# An antibody Fv against a GreA/GreB family elongation factor

The target was a GreA/GreB family elongation factor from Ramlibacter monticola, and the binder was a 225-residue antibody Fv.

Target sequence: MGAQVFLVGDAGEPPTQVTLVYPQDADSASGRISVLSPLGASLFGLSVGETASWRAFGRVHSARIVSVLAKHANARGVAP

Starting design: VH: EVKLVESGGDLVKPGGSLKLSCAASGFTFSDIWMSWVRQTPDKRLEWVATINPDGSKKYYPDSVKGRFTISRDNAKNTLYLQIDSLKSEDTAIYFCARPLSAKRSAYWGQGTSVTVSS VL: DIVMTQSPATLSVTPGDRVSLSCRASQTINTLLHWYQQKSHESPRLLIKFASELMSGIPSRFSGSGSGSDFTLSINSVEPEDVGVYYCQNVLRYPLTFGGGTKLEIK

All structures and binding changes came from computational assessment of predicted interfaces, and none was measured. Residues are numbered sequentially along each chain, not by an antibody convention.

The starting design sat over the target loop from G9 to P15 and the strand residues beside it. Heavy-chain W33 lay along target A11 to P14, with a backbone hydrogen bond to A11, while heavy-chain S101, K103 and R104 gathered around target D10. Light-chain L32 and L92 rested on target F6, light-chain F50 covered target V8 and V66, and light-chain E53 formed a salt bridge with target R64.

Each mutant was built on the best design so far and compared with it. Replacements were carried forward only where stated.

## The strand surface around target F6 and R64

The light-chain F50L/Y94F mutant's affinity was estimated to be lower than that of the starting design. Light-chain L50 still reached target V66 but no longer V8, whereas light-chain F94 met target P14 as the tyrosine had. Reduced coverage of the valines was the likelier cost.

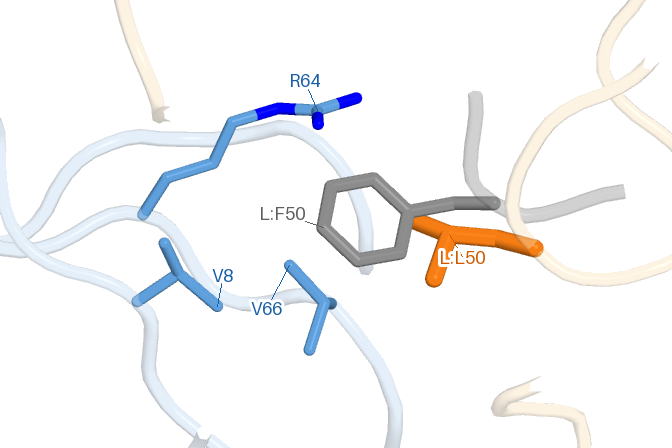
Light-chain F50L near target V8, R64 and V66, with the old side chain gray, the new one orange and target residues blue. The close-ups each come from a single predicted structure, whose polar contacts are dashed; some don't hold up in repeat predictions, and the text doesn't count them.

Once light-chain L32I/L92I was introduced, the Fv was predicted to become a tighter binder. Both isoleucines kept the leucines' contacts, and light-chain N30 gained packing on target F6 and a hydrogen bond to target S67. The altered branching may have seated CDR-L1 better. Both replacements were carried forward.

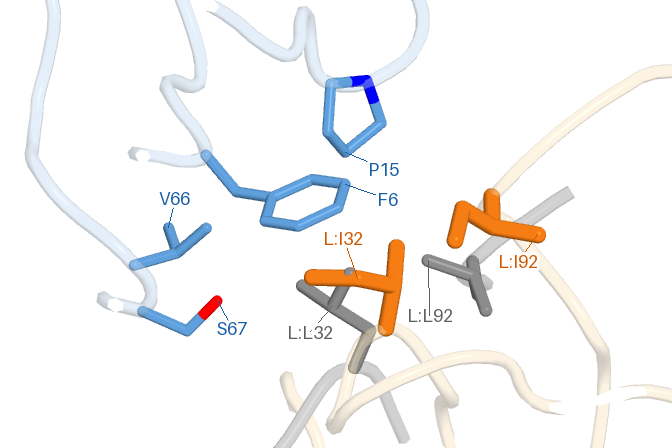
Light-chain L32I/L92I with target F6, P15, V66 and S67.

With heavy-chain L100Y and light-chain M55E, predicted binding improved. The leucine had only grazed target G12, whereas the tyrosine hydrogen-bonded to target R64. Light-chain T31 gained a hydrogen bond to target S67, and light-chain K49 no longer held its positive charge close to target R64. Light-chain position 55 made no lasting contact in either form, though an indirect effect remained possible. Both replacements were kept.

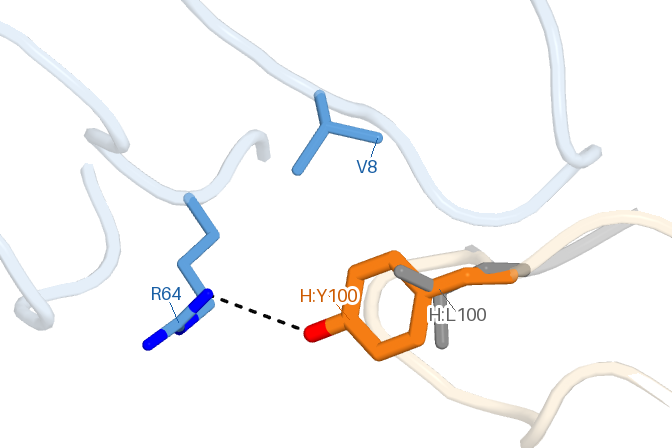
Heavy-chain L100Y with target V8 and R64.

Under light-chain N30Y/I32Q/I92E, the interface was expected to become much weaker. Light-chain Y30 reached target L69 but lacked the hydrogen bond to target S67, and light-chain E92 left target F6. Light-chain Q32 stayed against that ring, but polar side chains probably suited it less than isoleucines did.

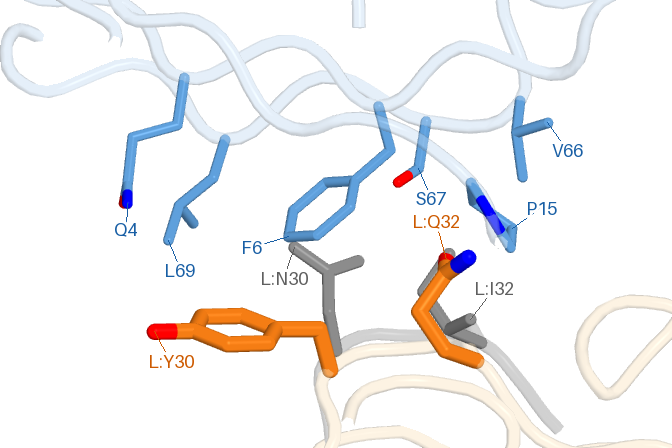
Light-chain N30Y/I32Q with target F6, P15, S67 and L69.

## The target loop and its flanks

The heavy-chain D31M/S101Y mutant's affinity was estimated to fall below that of the best design so far. Heavy-chain position 31 remained peripheral. The tyrosine lost serine's hydrogen bond to the target D10 backbone, and heavy-chain A102 lost its backbone bond to target G9, suggesting that the ring disturbed a close fit between loops.

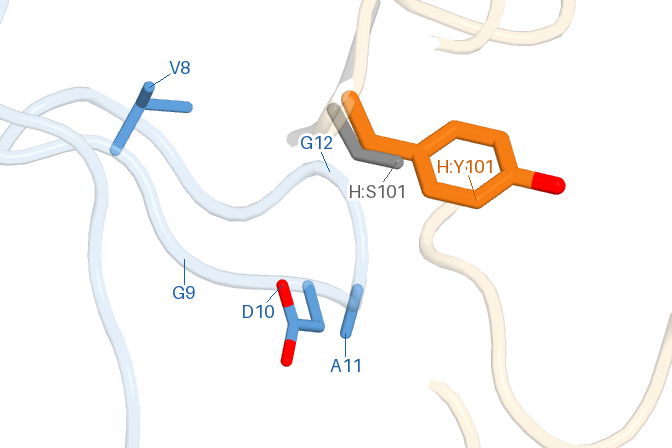
Heavy-chain S101Y with target V8 through G12.

Once light-chain N30Q/I92L was introduced, the Fv was modelled as a weaker binder. The longer amide kept target F6 but missed the hydrogen bond to target S67, and the restored leucine only brushed F6. Either loss could have mattered.

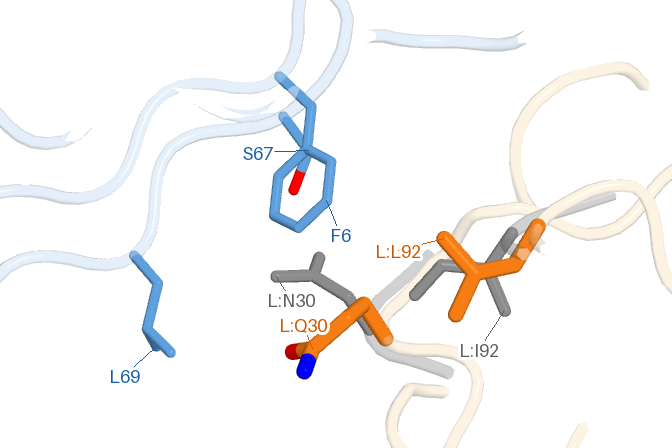
Light-chain N30Q/I92L with target F6, S67 and L69.

With heavy-chain I32V/W33Y and light-chain T31V, computed binding improved. Heavy-chain Y33 still held target A11 to E13 but gave up P14, heavy-chain V32 drew away from target A11, and light-chain V31 lost the hydrogen bond to target S67. In exchange, heavy-chain S101 and A102 gained packing on target A11 and V8, respectively, so CDR-H3 may have settled closer. All three replacements were carried forward.

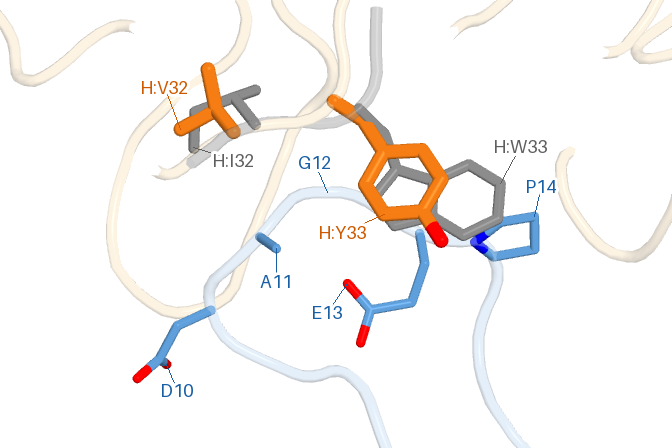
Heavy-chain I32V/W33Y with target D10 through P14.

Under heavy-chain Y33I/K103R, the predicted interface became much weaker. The isoleucine kept the tyrosine's partners, and the arginine formed a salt bridge with target D10. However, heavy-chain P99, S101 and A102 lost their packing on target G12, A11 and V8, respectively, which apparently outweighed the new charge pair.

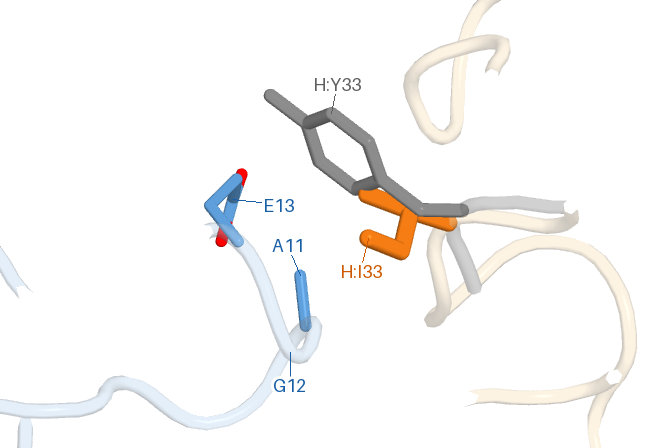
Heavy-chain Y33I with target A11, G12 and E13.

The heavy-chain D31E/Y33M mutant's estimated affinity was close to that of the best design so far. The glutamate stayed peripheral, and methionine preserved the contacts along target A11 to E13, suggesting that a ring was not essential. Heavy-chain Y100 lost its hydrogen bond to target R64 with no evident net cost. The pair was not adopted.

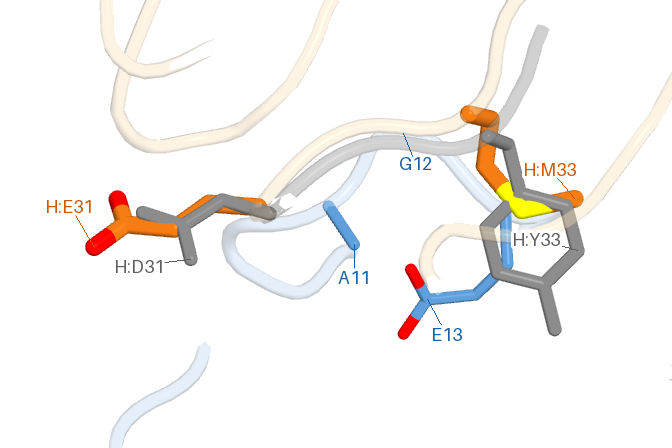
Heavy-chain D31E/Y33M with target A11, G12 and E13.

Once heavy-chain Y33S/P99Y and light-chain I92F were introduced, the Fv was predicted to bind far more weakly. The serine hydrogen-bonded to target A11 but no longer packed along the loop, and heavy-chain Y99 met target E13 instead of G12. Light-chain F92 stayed on target F6 while light-chain N30 came off it. New contacts, including a backbone bond from heavy-chain Y100 to target E13, evidently did not compensate.

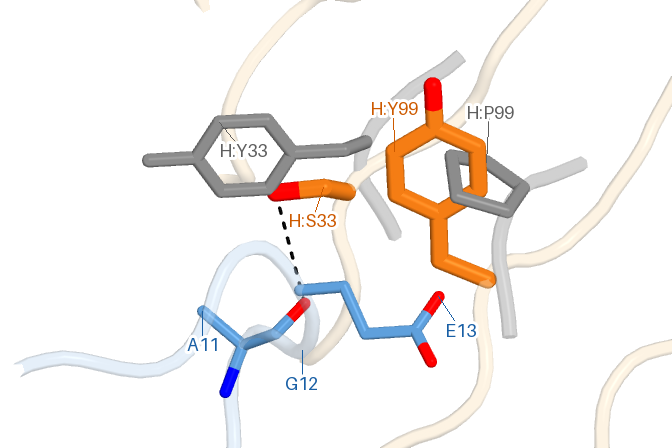
Heavy-chain Y33S/P99Y with target A11, G12 and E13.

With heavy-chain Y100R/S101P and light-chain N30D, modelled binding weakened sharply. The aspartate kept the asparagine's contacts, but the arginine lost the hydrogen bond to target R64, and proline, which has no donor, lost the one to the target D10 backbone. These losses probably dominated, although heavy-chain A102, K103 and R104 gained polar contacts with target D10.

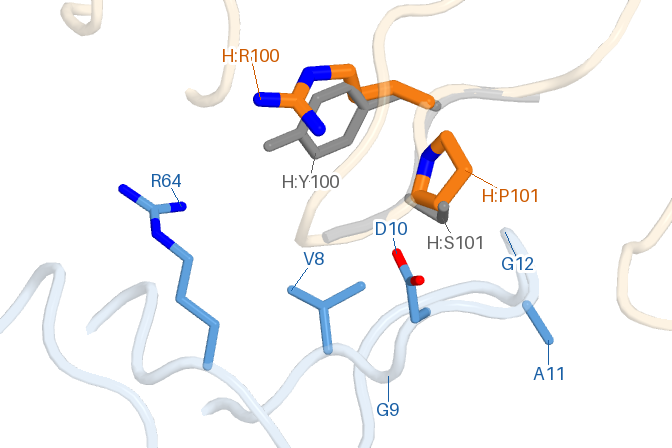
Heavy-chain Y100R/S101P with target V8 through G12 and R64.

## The surface around target P15 and F6

Under light-chain V31F/V91R, the interface was expected to become far weaker. Both positions touched the target only lightly before and after, and light-chain F50 lost packing it had acquired on target P15. The contacts explained little of so large a drop, though a bulky, charged arginine may have fitted poorly beside the target prolines.

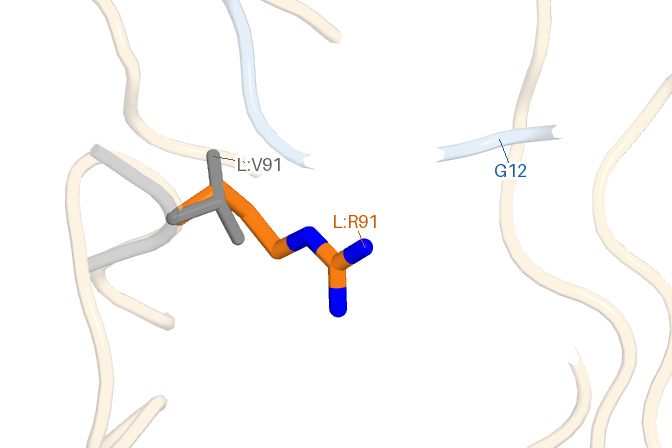
Light-chain V91R with target G12.

The mutant combining heavy-chain V32L with light-chain N30H/I32A had a lower estimated affinity than the best design so far. The leucine packed against target A11, and the histidine hydrogen-bonded to target Q17 in place of S67. Alanine lost target F6 and scarcely reached P15, probably leaving that hydrophobic patch underfilled.

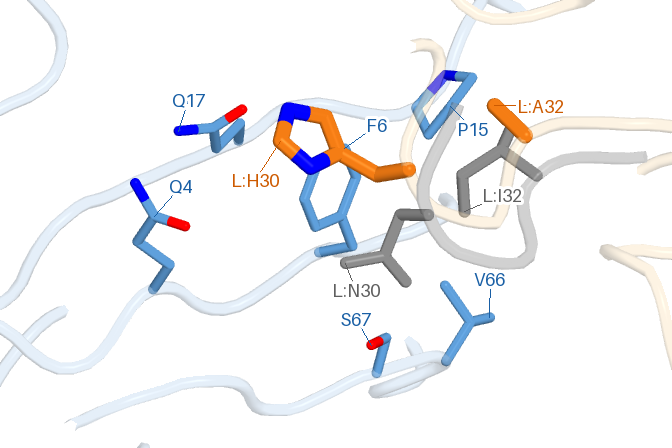
Light-chain N30H/I32A with target F6, P15, Q17 and S67.

Once heavy-chain Y100T and light-chain Y94Q were introduced, the Fv became a weaker binder in the prediction. Threonine did not reach target R64, and glutamine gave up the ring's packing on target P14. Renewed polar contacts from heavy-chain K103 and R104 to target D10 seemed insufficient to replace the tyrosines.

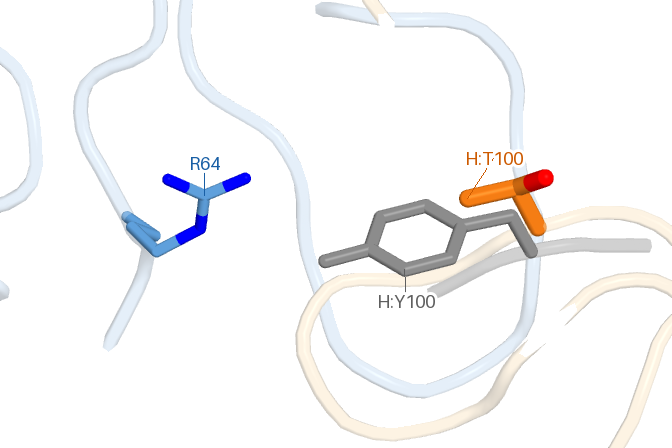
Heavy-chain Y100T with target R64.

With light-chain N30G/I32T, predicted binding weakened. Glycine, lacking a side chain, lost both target F6 and S67. Threonine still met target F6 and P15, although it offered less nonpolar surface than isoleucine.

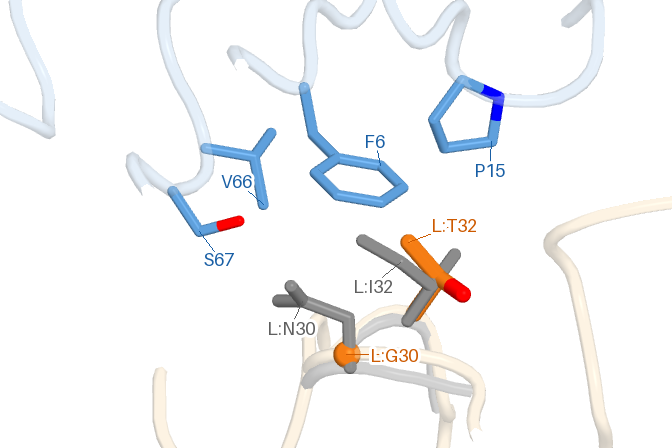
Light-chain N30G/I32T with target F6, P15, V66 and S67.

## CDR-H3 and target D10

Under heavy-chain P99S/S101W and light-chain N30M, the computed interface became much weaker. The original residues had engaged target F6, D10 to G12 and S67, but this mutant could not be placed reliably on the target, so its contacts and the cause remained uncertain.

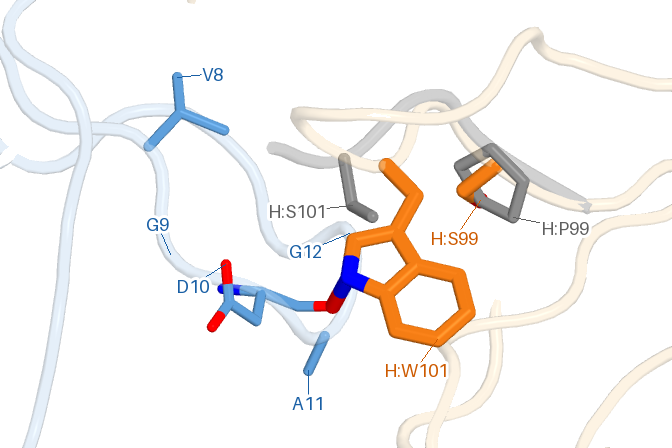
Heavy-chain P99S/S101W with target V8 through G12.

The heavy-chain K103N/R104A mutant's affinity was estimated to be lower than that of the best design so far. Asparagine kept the packing on target D10 and added a hydrogen bond, but alanine lost the arginine's glancing contact, and heavy-chain A102 came off target V8. Removing positive charge near the acidic residue may have contributed.

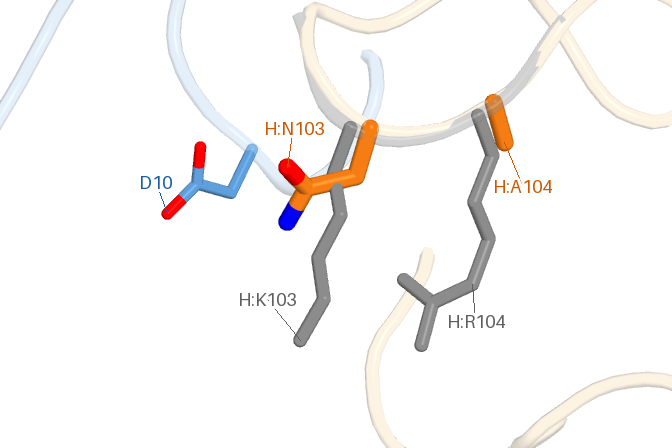
Heavy-chain K103N/R104A with target D10.

Once heavy-chain S101R and light-chain K49A were introduced, the Fv was predicted to be a far weaker binder. Arginine kept the bond to the target D10 backbone but lost target A11, and heavy-chain K103 stopped packing on target D10. The framework alanine lost a faint contact with target R64. Crowding in CDR-H3 was plausible, but the two effects were not separated.

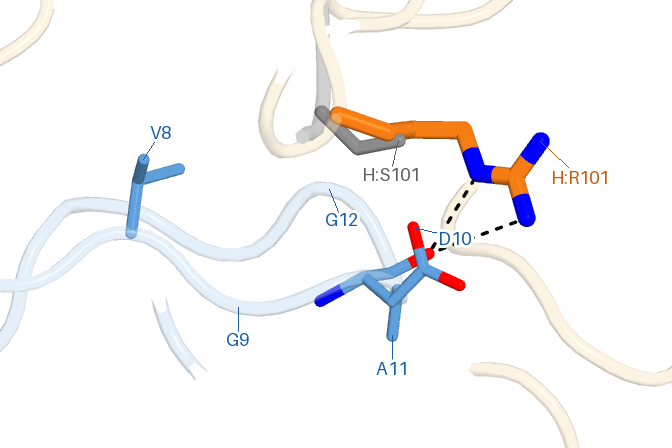
Heavy-chain S101R with target V8 through G12.

## The whole interface

The best design overall carried heavy-chain I32V/W33Y/L100Y and light-chain T31V/L32I/M55E/L92I. Its predicted binding was far better than that of the starting design, and its interface was modelled with moderate confidence.

Final design: VH: EVKLVESGGDLVKPGGSLKLSCAASGFTFSDVYMSWVRQTPDKRLEWVATINPDGSKKYYPDSVKGRFTISRDNAKNTLYLQIDSLKSEDTAIYFCARPYSAKRSAYWGQGTSVTVSS VL: DIVMTQSPATLSVTPGDRVSLSCRASQTINVILHWYQQKSHESPRLLIKFASELESGIPSRFSGSGSGSDFTLSINSVEPEDVGVYYCQNVIRYPLTFGGGTKLEIK

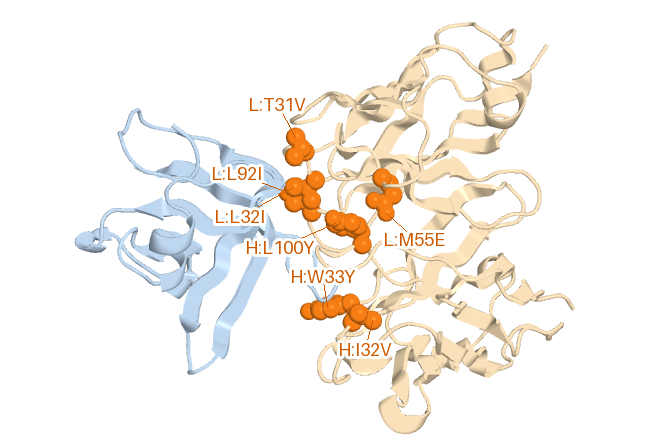
The final complex, with the target pale blue, the binder pale orange and side chains that differ from the start as orange spheres.

Because every mutant combined replacements, preferences at single positions remained inferences. Along the target loop, the predictions favored a tyrosine or methionine at heavy-chain 33, lying against target A11 to E13. They also favored compact heavy-chain P99, S101 and A102 close to the target backbone, with basic residues nearby at heavy-chain 103 and 104. Heavy-chain Y100 and light-chain E53 suited target R64, although the tyrosine's hydrogen bond did not appear indispensable.

On the neighboring surface, the predictions favored isoleucines at light-chain 32 and 92 against target F6, and a short polar side chain at light-chain 30 to bond with target S67. Aromatic light-chain F50 and Y94 covered the target's valines and prolines. The predictions argued against bulk at heavy-chain 99 or 101, small or polar residues at light-chain 32, charge at light-chain 91 or 92, and giving up close packing for extra polar contacts with target D10.